The starting design was a 69-residue minibinder whose first three helices, with the loops beside them, covered one continuous site on GemA protein from Pseudomonadota. The target chain used here may be a single domain of that protein. Everything said below about structure and binding was computed; none of it was measured in a laboratory.

Target sequence: MSATAAIHVAKKQLGLDDDTIRDVYERVTGKRSLRDMSSVEQNNVVQELRRGGFKPASVGSRKRLEGKYAAKLQALWIAAWNLGIVTNNDDRALIAFVERQTGLSHVRFLHDAGDAAKAIEALKAWMTREAGVDWAVTFEAAHWQRLPGAQVALAQWQILFKAGPMRERGRDFRSIVAQLAKPLDQMVSEDWPVVMNALGKQIREVKAQ

Starting design: MDLEKIVAVIRQAFARYPGGPAQEERMLELAETPEGRELAREIFNEEYDWDLTPEEFKEFVEKMREARS

Backbone model:
Amino acid sequence: MSATAAIHVAKKQLGLDDDTIRDVYERVTGKRSLRDMSSVEQNNVVQELRRGGFKPASVGSRKRLEGKYAAKLQALWIAAWNLGIVTNNDDRALIAFVERQTGLSHVRFLHDAGDAAKAIEALKAWMTREAGVDWAVTFEAAHWQRLPGAQVALAQWQILFKAGPMRERGRDFRSIVAQLAKPLDQMVSEDWPVVMNALGKQIREVKAQ
Amino acid sequence: MDLEKIVAVIRQAFARYPGGPAQEERMLELAETPEGRELAREIFNEEYDWDLTPEEFKEFVEKMREARS
Repeated sequence: MSATAAIHVAKKQLGLDDDTIRDVYERVTGKRSLRDMSSVEQNNVVQELRRGGFKPASVGSRKRLEGKYAAKLQALWIAAWNLGIVTNNDDRALIAFVERQTGLSHVRFLHDAGDAAKAIEALKAWMTREAGVDWAVTFEAAHWQRLPGAQVALAQWQILFKAGPMRERGRDFRSIVAQLAKPLDQMVSEDWPVVMNALGKQIREVKAQ
Repeated sequence: MDLEKIVAVIRQAFARYPGGPAQEERMLELAETPEGRELAREIFNEEYDWDLTPEEFKEFVEKMREARS
């Protein structure tokens, strides 16, 4: 991507108006017009826009998300995959879904606290509708009951109970968690992925039958 | 961080969940004490990957209360 093309993409991604982008040009180069800049000067503008949050496409690396809120959104997407409602757990599918649901560009919802919260809530609402996840928890609830991984795993267990595997084996949620990880009352946030992944495998096996 | 924006988002989130308005009220009641406000701050920061300080969260709670009036 040429430096000129990168500057135009960055202007759009960052939502900058003409006066704002020209102020960036002037601060970086002393010039207010791209026509007056050398290639070196244009590259310096691109680097300044990167410091301001512009994420240009990299050769072979479009799958990696950058941003303060990327890990949280990725975790929710993987949870949706483990619930059996997502077949493509790629970050590009996550981005396309959130952009469609919220109308926000990924530059915004990966970096802005309010826009990220909108994205998180859109994903959570969708997982409730499609997979029955109950995110509502009282503030007096036991610690593990407030953890998102526990809320996902409970929904997974219900899916498998309805499909027969959990009902057939006569095993309740508490005993399954203890077998896969730790006694339920000892579970903390980092213990839940192993449970969600194991139950996700079973859900995908059941759906393939 | 734009507190007015995150207040609007969180109020919409409570309004959409069954029992959400009751949970919003309980959160505000919990936040009346310093200990309860700290618990609520930790929960919200973890849920949304926010980094609200105790003072910023106190302001967030005040704005949540104002929005209900």

Helix 1 of the binder ran along a target helical region around Ala113 to Glu121. Lys5 made salt bridges with the target's Asp112 and Asp115, though it also sat near the like-charged Arg108. Met1 and Ile6 touched the target's Ala113, and Val9 touched Ala117 and Lys118. Helix 2 faced a target loop, where Met27 and Leu30 rested against Phe139. On helix 3, Ile43 also met Phe139, while Tyr48 lay over Ala117 and Ile120 and formed a hydrogen bond with Glu121. Just beyond that helix, Asp49 touched the target's Tyr69 and Lys72, and Asp51 made a salt bridge with Lys68. Each variant below is compared with the parent, meaning the best design at that point.

The first variant carried Tyr17→Arg/Glu47→Ala. It was a better predicted binder than the starting design and became the parent. Tyr17, in the loop after helix 1, had made no steady target contact; Arg17 formed a salt bridge with the target's Glu121. Glu47, on helix 3, had paired with Lys124 but sat close to Glu121, a like charge; Ala47 only grazed Lys72, Ile120 and Lys124. Nearby, Glu46 lost its hydrogen bond to Ser189 and now bonded to Lys72 through its backbone. Better charge matching around Glu121 probably helped, although the two mutations were never separated.

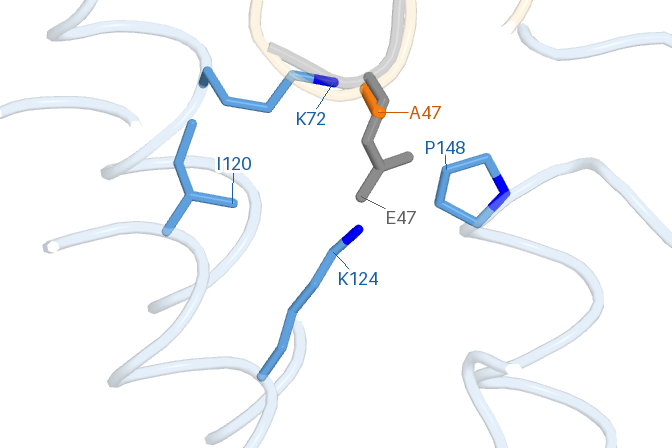
Glu47→Ala, with the old side chain in gray, the new one in orange and the target's Lys72, Ile120, Lys124 and Pro148 in blue. These views use one predicted model apiece and draw its polar contacts as dashes; the text counts only contacts that most of the models share.

Next came Glu46→Asp/Tyr48→Arg, on helix 3. Predicted binding was far weaker, so the parent stayed, and the model gave no trustworthy placement for the variant. In the parent, Tyr48 lay against the target's Ala117 and Ile120 and bonded to Glu121. Asp46 kept the charge of Glu46, so the likelier problem was a charged Arg48 replacing an aromatic ring over a largely nonpolar patch.

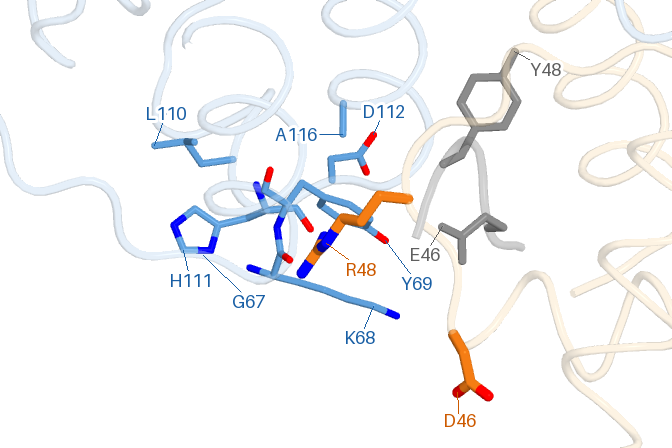
Tyr48→Arg and Glu46→Asp, laid onto the earlier design's pose, near the target's Lys68, Tyr69, Asp112 and Ala116.

Met1→Ile/Glu46→Gln scored about level with the parent, which was kept. Ile1 touched the target's Ala113 just as Met1 had, one nonpolar side chain standing in for another. Gln46 kept the backbone hydrogen bond to Lys72. Since that bond did not come from the side chain, losing the negative charge was probably of little consequence.

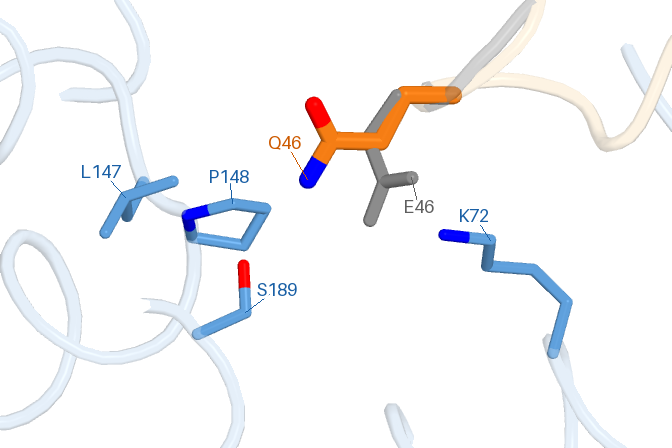
Glu46→Gln beside the target's Lys72, Leu147, Pro148 and Ser189.

The variant with Gln23→Met/Glu46→Met scored far below the parent in the predictions and was dropped. Gln23, on helix 2, had only brushed the target's Ala136 and Phe139, and Glu46 had its backbone bond to Lys72. No reliable pose came back for the double mutant, so the contacts do not say which methionine did the damage.

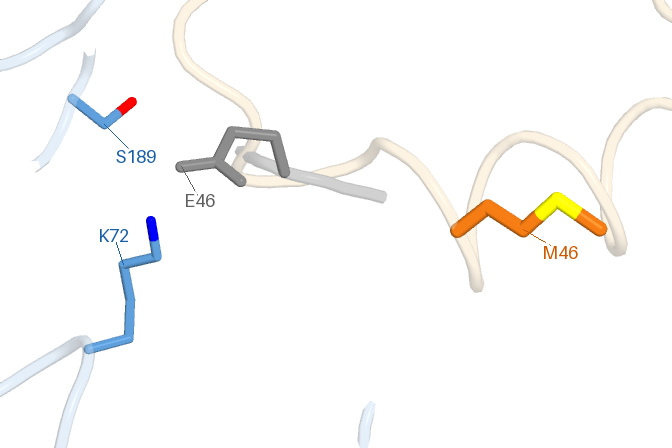
Glu46→Met, laid onto the earlier design's pose, near the target's Lys72 and Ser189.

Lys5→His/Leu30→Met was predicted to be harmless: it ranked about even with the parent, which stayed in place. His5 gave up the salt bridges to the target's Asp112 and Asp115 and the nearness to Arg108, keeping only its contact with Gly114. Met30 still rested on Phe139, as Leu30 had. The lost salt bridges may have been worth little, unless Met30 made up for them.

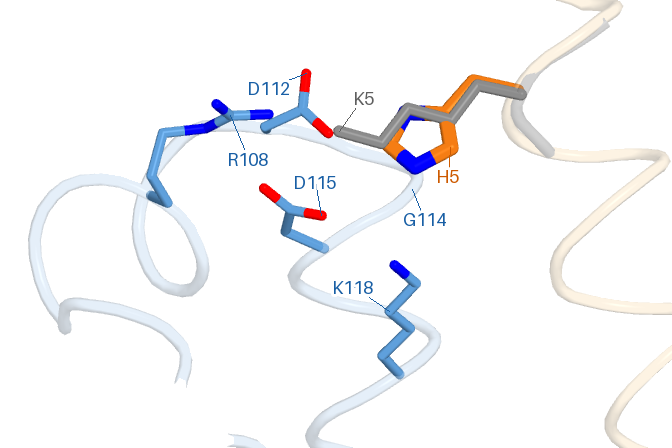
Lys5→His beside the target's Arg108, Asp112, Gly114, Asp115 and Lys118.

With Glu46→Met/Asp49→Thr, the variant was a far poorer predicted binder, and the parent carried on. Asp49, in the loop after helix 3, had touched the target's Tyr69 and Lys72. The model could not place this variant with any certainty, and the parent's contacts alone do not explain so large a drop.

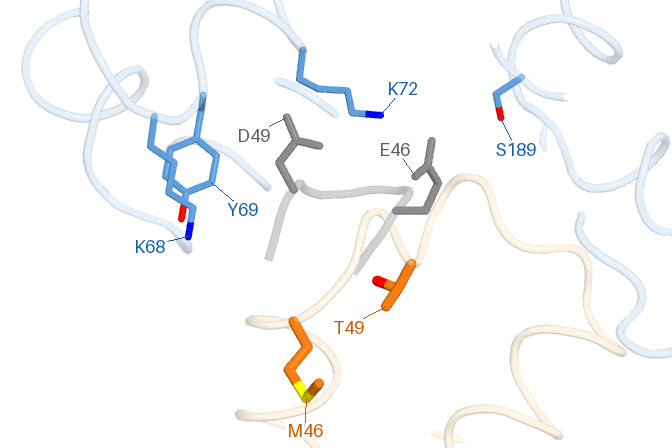
Asp49→Thr and Glu46→Met, laid onto the earlier design's pose, near the target's Lys68, Tyr69, Lys72 and Ser189.

Met27→Asp/Leu39→Tyr was predicted to be very harmful, and the parent was retained. Met27, on helix 2, had rested against the target's Phe139, whereas Leu39, on helix 3, had only skimmed Phe139 and Arg146. No dependable pose was found. A charged aspartate is a poor partner for an aromatic ring, which probably counted against the variant, though Tyr39 was not tested alone.

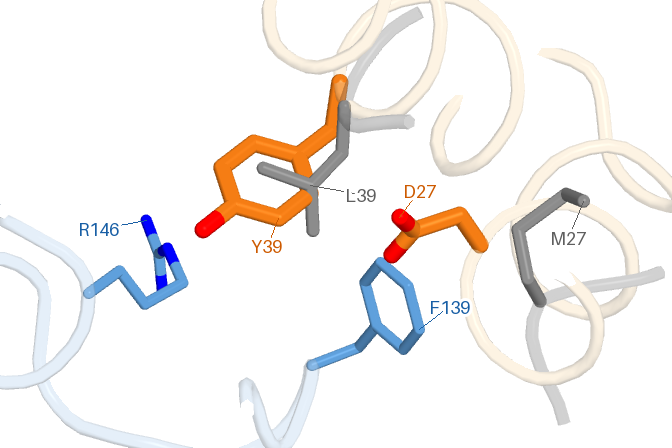
Leu39→Tyr and Met27→Asp, laid onto the earlier design's pose, near the target's Phe139 and Arg146.

For Leu30→Phe/Asp49→Tyr, predicted binding was much weaker than the parent's, and the parent remained. Phe30 still met the target's Phe139. Tyr49 reached Pro148 and made a backbone hydrogen bond to Lys72, but lost Tyr69. The whole binder shifted: Val9 lost Gly114, Glu46 lost its bond to Lys72, and Tyr48 lost Ala117. The added bulk, at one position or both, may have forced that shift.

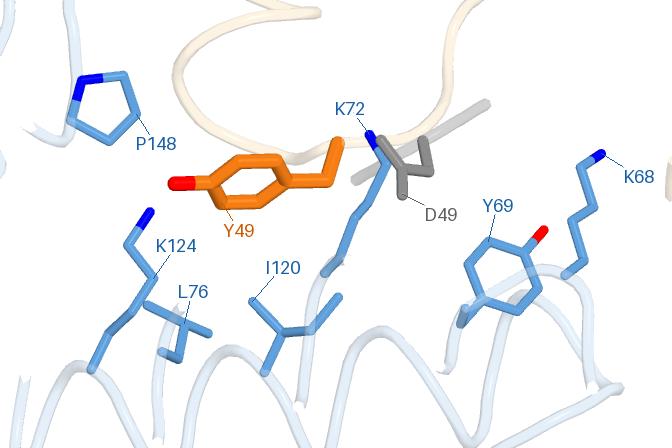
Asp49→Tyr beside the target's Tyr69, Lys72, Lys124 and Pro148.

The next variant combined Lys5→Phe/Ala13→Asp/Arg26→Gly/Ile43→Ala. It scored far below the parent in the predictions and was set aside. The binder settled in a different place: Phe5 lay among the target's Pro148, Trp192, Pro193 and Met196, and Asp13 bonded to Asn89. Gly26 and Ala43 made only fleeting contacts, whereas Ile43 had held the target's Val137, Phe139 and Arg146. Trimming Ile43 to alanine removed nonpolar surface and may have loosened the original fit, but four mutations came together.

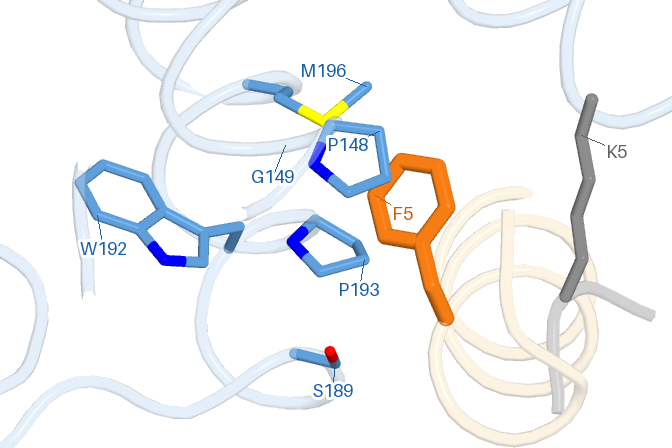
Lys5→Phe, with the old binder laid onto the new pose, near the target's Pro148, Trp192, Pro193 and Met196.

Met1→Trp/Arg17→Lys/Gln23→Glu/Glu46→Arg was a far poorer predicted binder, so the parent was unchanged. Lys17 kept the positive charge that Arg17 had offered the target's Glu121, so charge at that position does not account for the result. Arg46 would have put a positive charge near Lys72, a possible source of repulsion. The pose was too uncertain to show more.

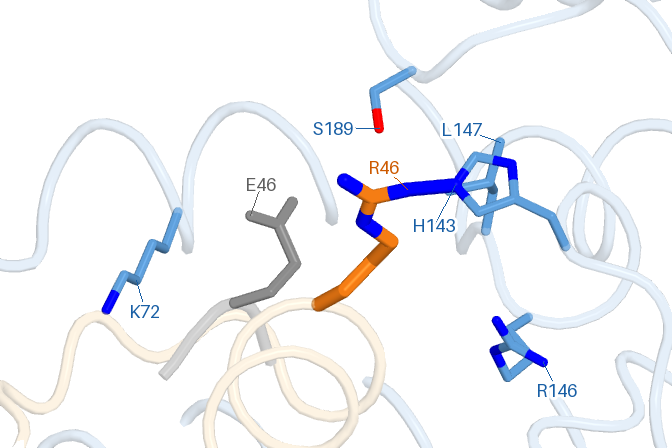
Glu46→Arg near the target's Lys72, His143, Arg146, Leu147 and Ser189.

Then came Gly19→Asn/Pro21→Leu/Gln23→Val/Arg41→Phe, and the prediction was again much weaker binding than the parent's, which was kept. Gly19, Pro21 and Arg41 had no steady contact with the target, and Gln23 had only a slight one. The interface therefore offers no explanation, and the model gave no firm pose to consult.

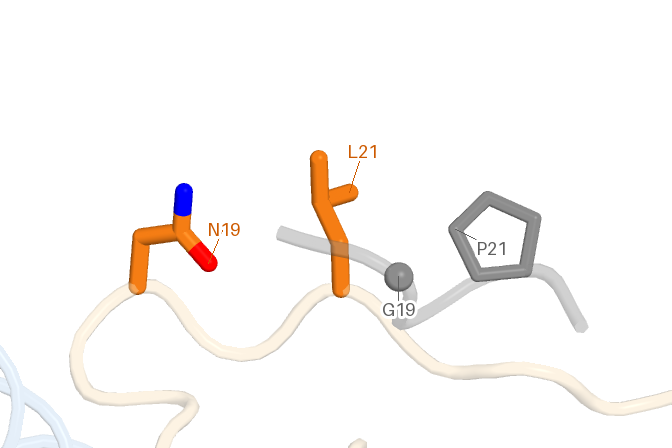
Pro21→Leu and Gly19→Asn, laid onto the earlier design's pose, with no target residue close enough to be drawn.

The variant with Ala13→His/Gln23→Val/Leu39→Tyr/Asp51→Glu was predicted to be severely harmful, and the parent stood. Ala13 had touched the target's Glu121, and Asp51 had paired with Lys68. Glu51 preserved the negative charge, so charge loss is not the answer there. With four mutations and no credible pose, the cause remains open.

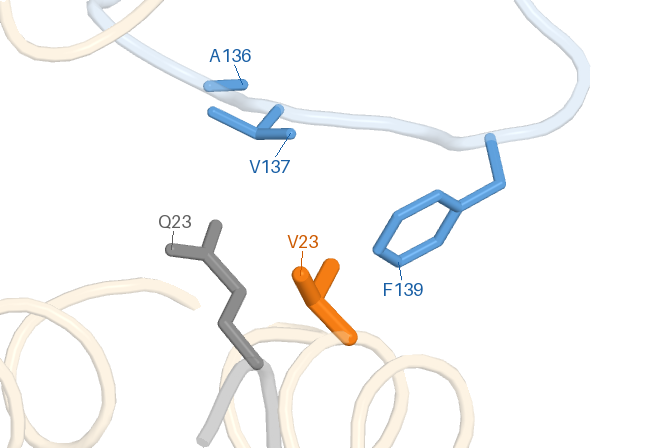
Gln23→Val near the target's Ala136, Val137 and Phe139.

Val9→Lys/Arg17→Glu scored far below the parent in predicted binding and was not carried forward. Val9, on helix 1, had lain against the target's Gly114, Ala117 and Lys118, while Arg17 had paired with Glu121. Both replacements would have set like charges close together, Lys9 by Lys118 and Glu17 by Glu121. That probably explains much of the loss, though no settled pose was available to confirm it.

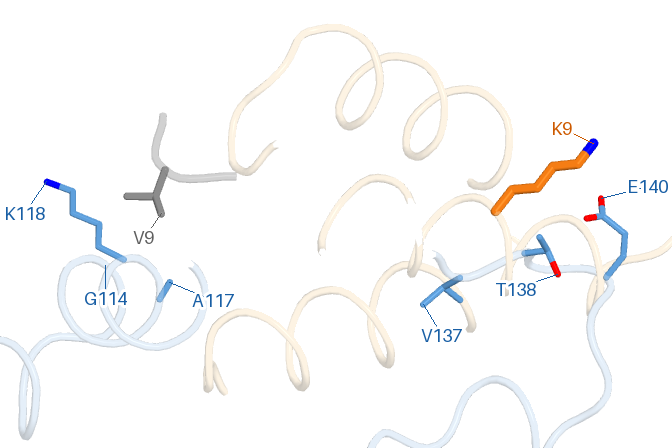
Val9→Lys, laid onto the earlier design's pose, near the target's Gly114, Ala117, Lys118 and Glu140.

Ile6→Val/Arg41→Ala/Glu46→Gln/Asp49→Ala gave stronger predicted binding than the parent, and this variant took its place. Val6 still touched the target's Ala113, Ala49 still met Tyr69 and Lys72, and position 41 still had no steady contact. Gln46 kept its backbone bond to Lys72, added contact with Pro148 and formed a hydrogen bond with Ser189. Elsewhere, Arg26 gained Phe139 and Val9 lost Gly114, while Arg17 came near the like-charged Lys124. The new contacts of Gln46 may have contributed, but the four mutations share the credit.

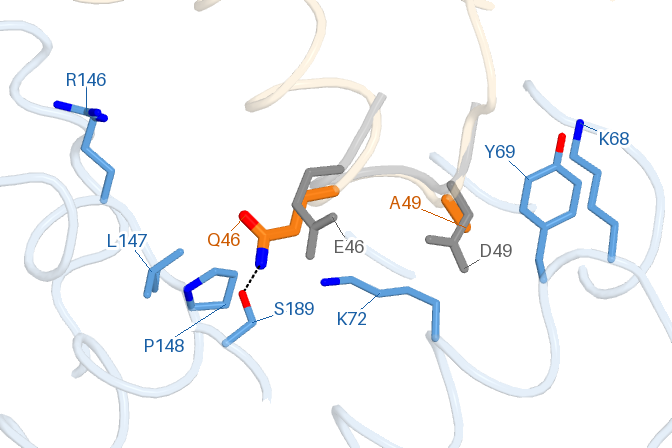
Glu46→Gln and Asp49→Ala beside the target's Tyr69, Lys72, Pro148 and Ser189.

Arg17→Thr/Ile43→Phe/Tyr48→Arg/Asp51→Thr, made on the new parent, was a far poorer predicted binder and was rejected. Neither threonine carries a charge, so the salt bridges from Arg17 to the target's Glu121 and from Asp51 to Lys68 could not form. That loss probably mattered, as may have the changes at Ile43 and Tyr48, but no convincing pose emerged to divide the blame.

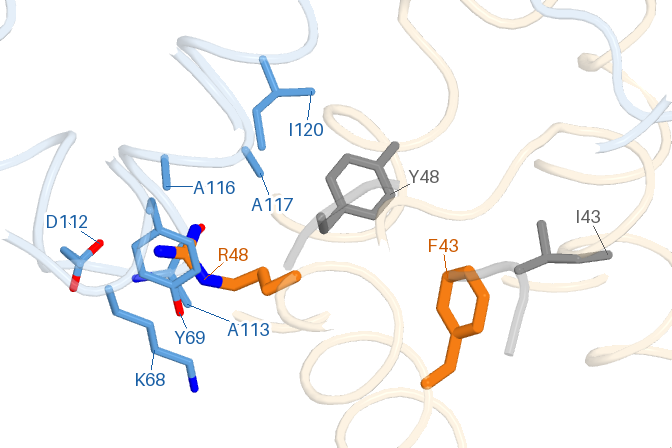
Tyr48→Arg and Ile43→Phe, laid onto the earlier design's pose, near the target's Tyr69, Ala113, Ala117 and Ile120.

The best design overall was therefore the one with Val6, Ala41, Gln46 and Ala49 added to Arg17 and Ala47. It was a far better predicted binder than the starting design, and its modelled interface was confident.

Final design: MDLEKVVAVIRQAFARRPGGPAQEERMLELAETPEGRELAAEIFNQAYAWDLTPEEFKEFVEKMREARS

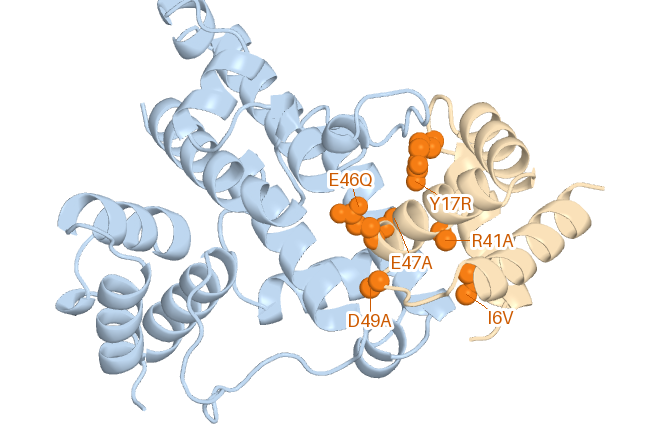
The whole final complex, with the target in pale blue, the binder in pale orange and the side chains that differ from the start as orange spheres.

What this target wants, as far as the predictions go, is a nonpolar core framed by well-placed charges. Along the target's Ala113 to Lys118, they favor modest nonpolar side chains at binder positions 1, 6 and 9; isoleucine or valine served at 6, and the variant with lysine at 9 fared badly. Around Phe139, they favor nonpolar residues at 27, 30 and 43. Leucine and methionine both suited 30, while aspartate at 27 and either alanine or phenylalanine at 43 appeared only in variants that lost heavily. Tyr48 is best kept: both variants with arginine there did poorly, though never with that change alone.

Charge should answer charge. The predictions favor arginine at 17, facing Glu121, and aspartate at 51, facing Lys68. The evidence is less clear than the chemistry, because lysine at 17 and glutamate at 51 kept the right charge and still sat in losing combinations. Lys5 looks more tolerant, since histidine passed there alongside Met30.

At 46, glutamine was level in one variant and part of a gain in another, while methionine, aspartate and arginine appeared only in losing ones. At 49, small alanine was part of a gain, whereas threonine and tyrosine came with large losses. Gln23 is safest left alone, as every variant that changed it did far worse, always in company with other mutations. The main things to avoid are like charges facing each other, charged side chains over the nonpolar patches, and extra bulk where the binder already fits closely.